Redesigning an antibody against an actinomycete HIT family protein

The target, a HIT family protein from Actinomycetes: MSGRTPVTVVAETDAVLAFEHTHPSHPVHIVVMPKQHTPSLVDLGEGGDALLLKVLTVARDVAARVQEEHGAARVTANLGSYQESEHLHIHVTYGHQLESA

The starting antibody Fv, with heavy and light variable domains: VH: QVQLVQSGAEVKETGESLNISCKVSGNNSTALIISWVRQMPGNGLEWMGRIFTYEGIANYRPSFQGHVTISADKSTSTAYLQWRSLKASDTAMYYCAREFLPEGVWGVTNGLFDIWGQGTMVTVSS VL: EIVMTQSPLTLPVTPGAPASISCRSSQSLLHSNGLNLLDWYLQKPGQSPQLLIYLASKRFSGVPDRFSGSGSGTDFTLKISRVEAEDVGVYYCMQFLEGHDFGQGTRLEIK

The site comprised target strand residues, including Val9 to Thr13, Leu17, Phe19 and Met33, nearby loops bearing Arg4, Lys35 and His87, and helical Arg65. The three heavy-chain CDR loops faced it. Numbering is sequential along each chain, not by an antibody convention. Every structure and binding outcome here was computed, and none was measured.

Step 1. Light N33K, in CDR-L1, increased predicted affinity and entered the working design. Neither asparagine nor lysine touched the target consistently, so the contacts left this gain unexplained.

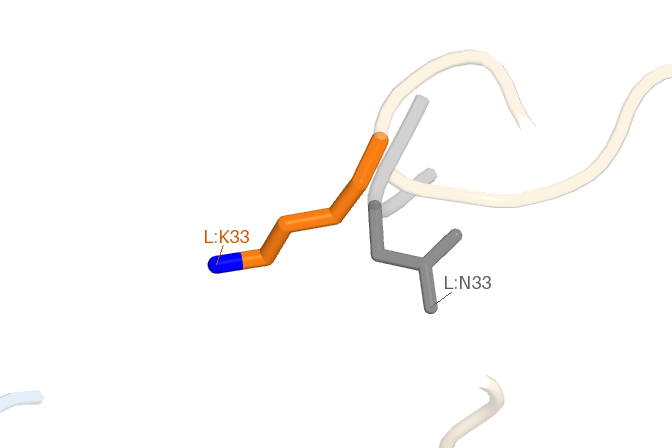
Light N33K, with no target residue near enough to draw; close-ups show old side chains in gray, new ones in orange and target residues in blue. Each close-up shows one of several predicted models, with close polar atoms joined by dashes; the text goes by what most predictions agree on, which may be fewer bonds.

Step 2. Heavy F100L and T109L, both in CDR-H3, sharply decreased predicted affinity. Phe100 had lain against target Glu12 and Thr13, whereas leucine reached only Glu12. Heavy Arg98 also lost its salt bridge to target Asp14. Leu109 kept threonine's contacts with target Pro6 and Thr8, so the visible damage centered on position 100, though either substitution could have contributed.

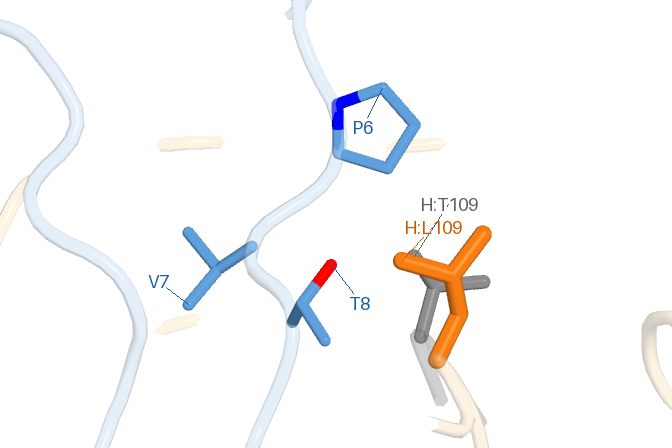
Heavy T109L beside target Pro6, Val7 and Thr8.

Step 3. With heavy S29G and F52Y, predicted affinity fell steeply, and no reliable pose emerged. Ser29 in CDR-H1 had touched target Lys35, while Phe52 in CDR-H2 had rested on target Val7, Leu17 and Phe19. Glycine may have loosened its loop, or tyrosine's hydroxyl may have suited that hydrophobic patch poorly.

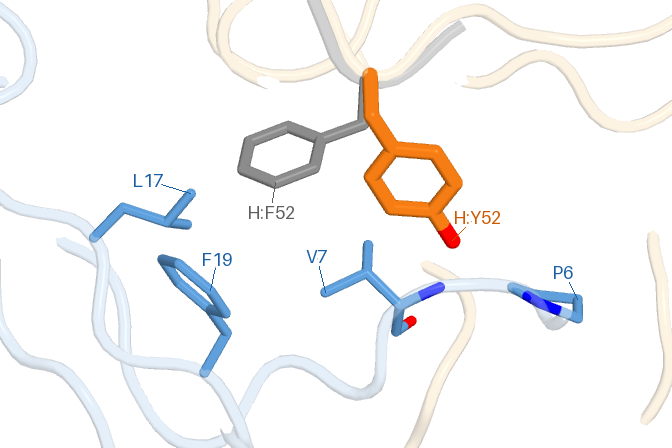
Heavy F52Y, overlaid on the earlier pose, with target Pro6, Val7, Leu17 and Phe19.

Step 4. Heavy Y54E, in CDR-H2, caused a large decrease in predicted affinity. Tyrosine had packed against target Met33, His87 and His89 and hydrogen-bonded to Ser85. Glutamate retained only Met33 and His87. Apparently this spot rewarded a broad ring with a polar tip over a shorter, charged side chain.

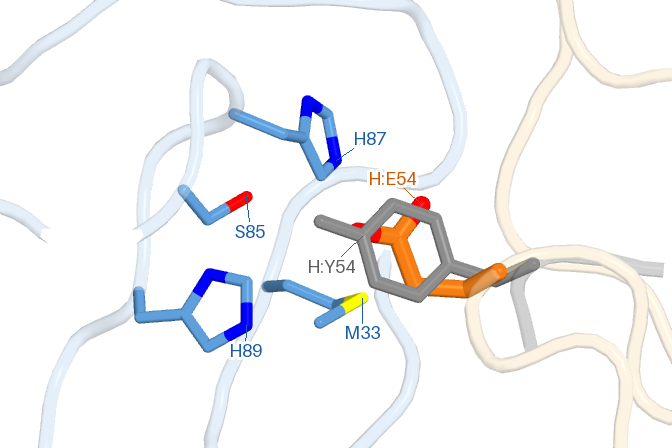
Heavy Y54E among target Met33, Ser85, His87 and His89.

Step 5. Heavy N59D with L101E decreased predicted affinity greatly, leaving the binding pose uncertain. Asn59 in CDR-H2 had touched target Pro6 and hydrogen-bonded to the Arg4 backbone. Leu101 in CDR-H3 had covered target Val9 and Val10, its backbone bonding to Glu12. Aspartate lacks asparagine's side-chain hydrogen-bond donor, and glutamate would bring negative charge near two valines and another acid. Either could have been costly.

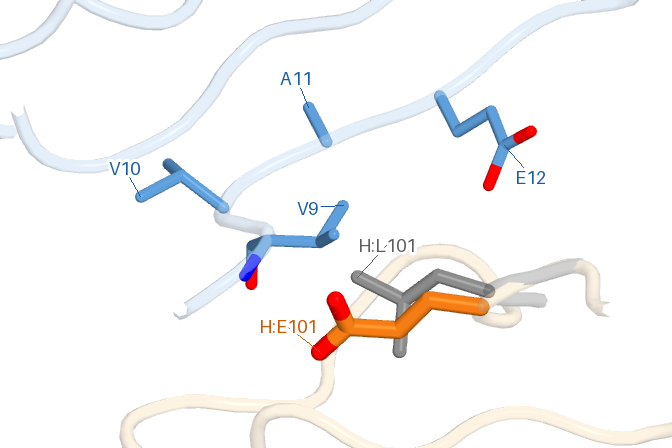
Heavy L101E, overlaid on the earlier pose, with target Val9, Val10, Ala11 and Glu12.

Step 6. Predicted affinity decreased with heavy I57S, in CDR-H2. Isoleucine had leaned on target Arg4, but serine made no lasting contact. Arginine's long side chain offers nonpolar surface, which serine was probably too small to cover.

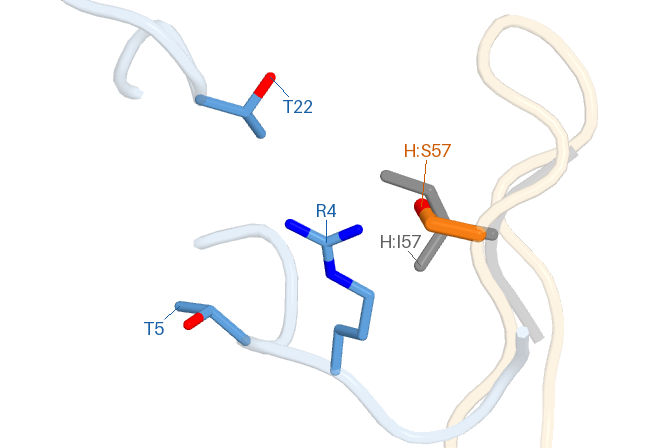
Heavy I57S near target Arg4, Thr5 and Thr22.

Step 7. Heavy F100R lowered predicted affinity. Arginine still touched target Glu12 and formed salt bridges with Glu12 and Asp14, while heavy Leu101 gained contact with target Ala11. However, the Thr13 contact vanished, and Arg100 took over from heavy Arg98 both the Asp14 pairing and an unfavorable proximity to target Lys35. The new charge pairs apparently could not make up for the ring.

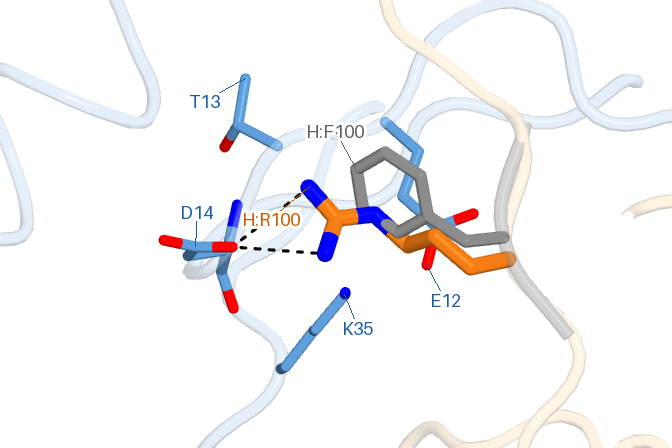
Heavy F100R with target Glu12, Thr13, Asp14 and Lys35.

Step 8. Heavy I57Y and W106E brought a steep decrease in predicted affinity and no dependable pose. Ile57 had contacted target Arg4, and Trp106 in CDR-H3 had spanned target Val10, Val62 and Arg65. Glutamate might pair with arginine but would cover the valines poorly. That was a plausible cause, although the bulkier Tyr57 could not be excluded.

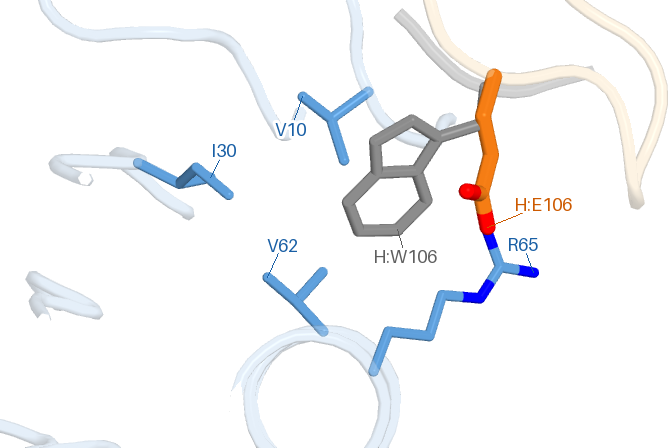
Heavy W106E, overlaid on the earlier pose, with target Val10, Ile30, Val62 and Arg65.

Step 9. After heavy A31Q, in CDR-H1, predicted affinity dropped sharply, and the complex could not be placed with confidence. Alanine had only grazed target Leu17, Met33, Pro34 and Lys35. Glutamine was perhaps too long or too polar for this largely hydrophobic space.

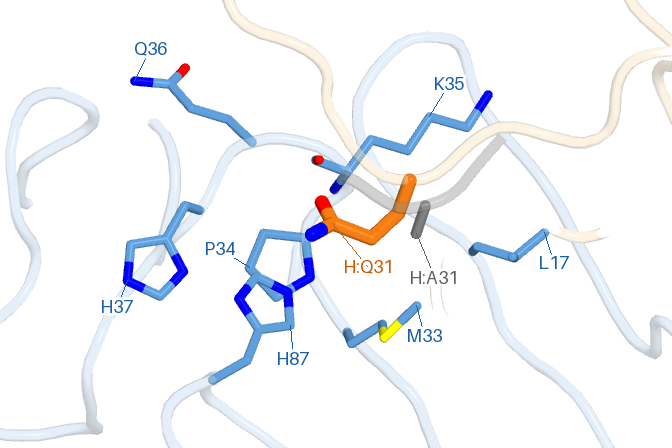
Heavy A31Q amid target Leu17, Met33, Pro34, Lys35, Gln36, His37 and His87.

Step 10. Heavy F100I decreased predicted affinity. Like leucine and arginine, isoleucine kept target Glu12 but missed Thr13, and heavy Arg98 again moved away from target Asp14 and Lys35. Heavy Tyr54 gained packing with target Phe19 and a hydrogen bond to His89, without rescuing the result. This suggested that phenylalanine's shape mattered beyond its hydrophobicity.

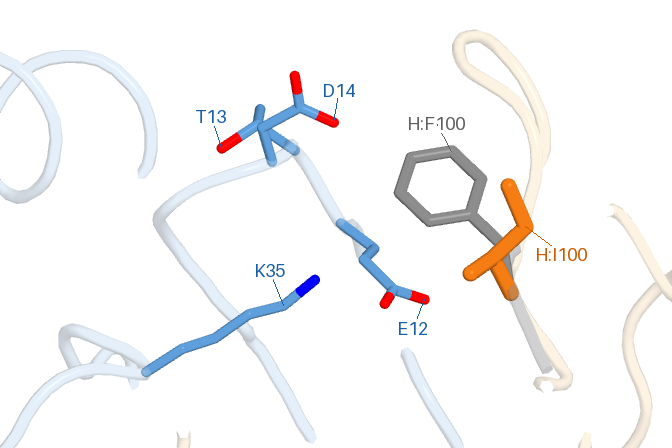
Heavy F100I with target Glu12, Thr13, Asp14 and Lys35.

Step 11. Combining heavy E99Y and F100I produced a large decrease in predicted affinity. Glu99 in CDR-H3 had just brushed target Glu12, whereas tyrosine packed against Val9. Ile100 again missed Thr13. Since F100I alone had cost less, tyrosine seemed to add a penalty that its new contact did not explain.

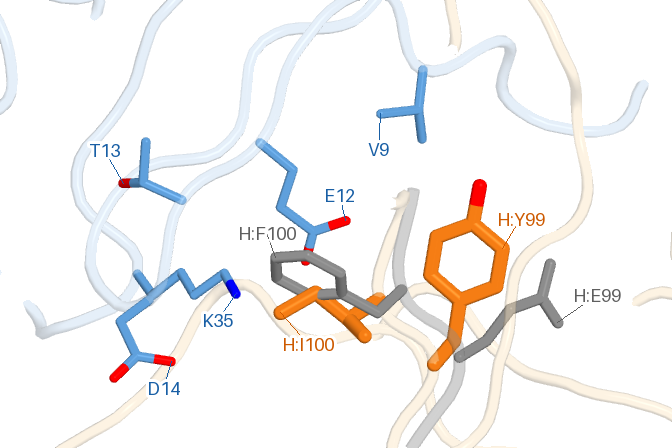
Heavy E99Y and F100I with target Val9, Glu12, Thr13, Asp14 and Lys35.

Step 12. Heavy A31V and G56L increased predicted affinity, and both joined the working design. Where alanine had made glancing contacts, valine packed against target Leu17, Met33, Lys35 and His87, with a backbone hydrogen bond to Lys35. Position 56 in CDR-H2 had no persistent target contact before or after. Snugger filling by valine was a likely explanation, but neither substitution was tried alone.

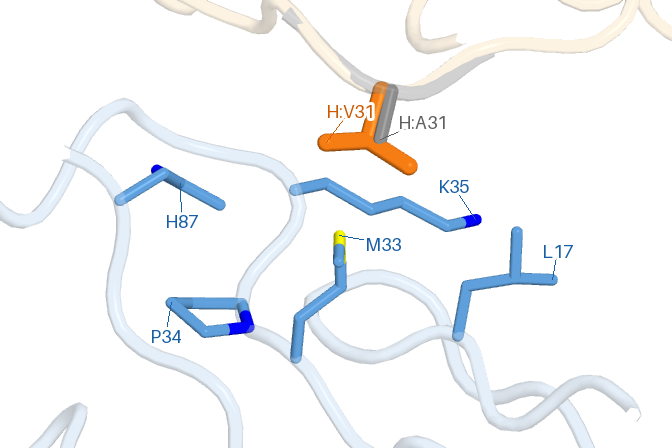
Heavy A31V among target Leu17, Met33, Pro34, Lys35 and His87.

Step 13. Heavy I57V reduced predicted affinity. Valine still touched target Arg4, so the contact pattern offered no explanation. As with serine, a smaller side chain may simply have buried less surface.

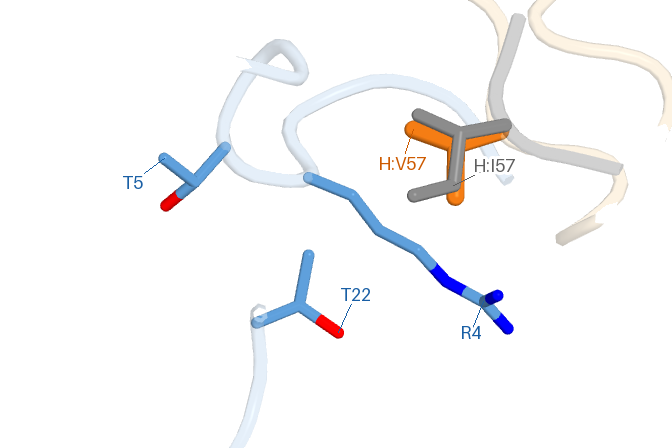
Heavy I57V near target Arg4, Thr5 and Thr22.

Step 14. Predicted affinity decreased steeply with heavy V31H and F52Y, and no trustworthy pose remained. Histidine may have crowded valine's niche among target Leu17, Met33, Lys35 and His87, echoing glutamine. Tyrosine again added a hydroxyl where phenylalanine had met target Val7, Leu17 and Phe19. Their separate effects remained unknown.

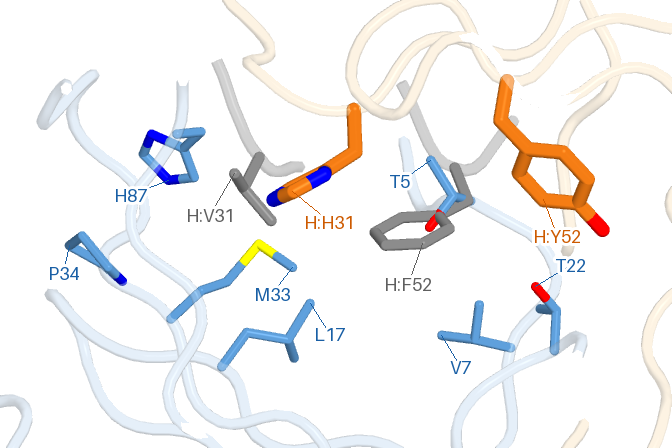
Heavy V31H and F52Y with target Thr5, Val7, Leu17, Thr22, Met33, Pro34 and His87.

Step 15. Heavy S29L increased predicted affinity and was kept. Serine had touched target Lys35, and leucine reached Gln36 too. Heavy Asn27 gained contact with Gln36, and heavy Asn28 formed a backbone hydrogen bond with target His37, while heavy Thr30 lost one of its bonds to the Lys35 backbone. Broader contact along CDR-H1 probably outweighed that loss.

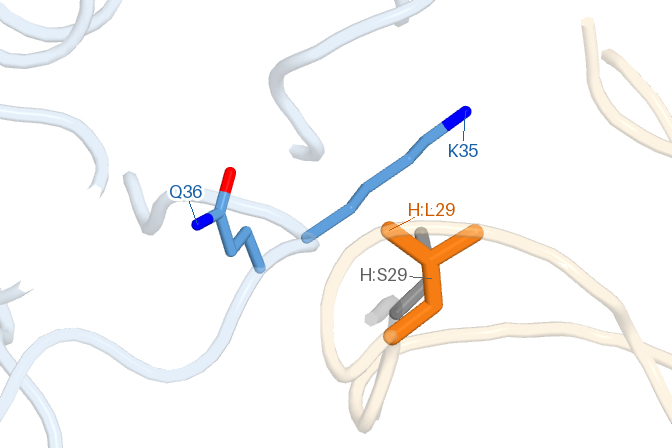
Heavy S29L beside target Lys35 and Gln36.

The best design carried light N33K and heavy S29L, A31V and G56L. Its predicted affinity was far above the start's, with a confidently modelled interface.

Its sequence: VH: QVQLVQSGAEVKETGESLNISCKVSGNNLTVLIISWVRQMPGNGLEWMGRIFTYELIANYRPSFQGHVTISADKSTSTAYLQWRSLKASDTAMYYCAREFLPEGVWGVTNGLFDIWGQGTMVTVSS VL: EIVMTQSPLTLPVTPGAPASISCRSSQSLLHSKGLNLLDWYLQKPGQSPQLLIYLASKRFSGVPDRFSGSGSGTDFTLKISRVEAEDVGVYYCMQFLEGHDFGQGTRLEIK

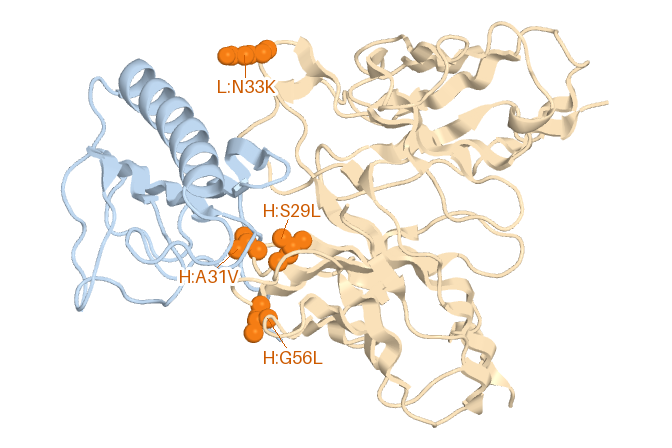
The final complex, with the target pale blue, the antibody pale orange and side chains changed from the start as orange spheres.

For this target, the predictions favored a heavy-chain interface built on well-fitted packing: leucine at 29 against target Lys35 and Gln36, compact hydrophobic valine at 31, tyrosine at 54 beside the target histidines, isoleucine at 57 on Arg4, and phenylalanine at 100 across Glu12 and Thr13. The best model also retained heavy Phe52, Leu101 and Trp106 on hydrophobic patches, Asn59 bonding to the target backbone, and Arg98 paired with Asp14, though none was varied alone. The predictions disfavored long polar side chains at 31, smaller ones at 57, and replacing the rings at 54 or 100. Less certainly, because these came in pairs, they argued against tyrosine at 52 or 99 and acids at 59, 101 or 106.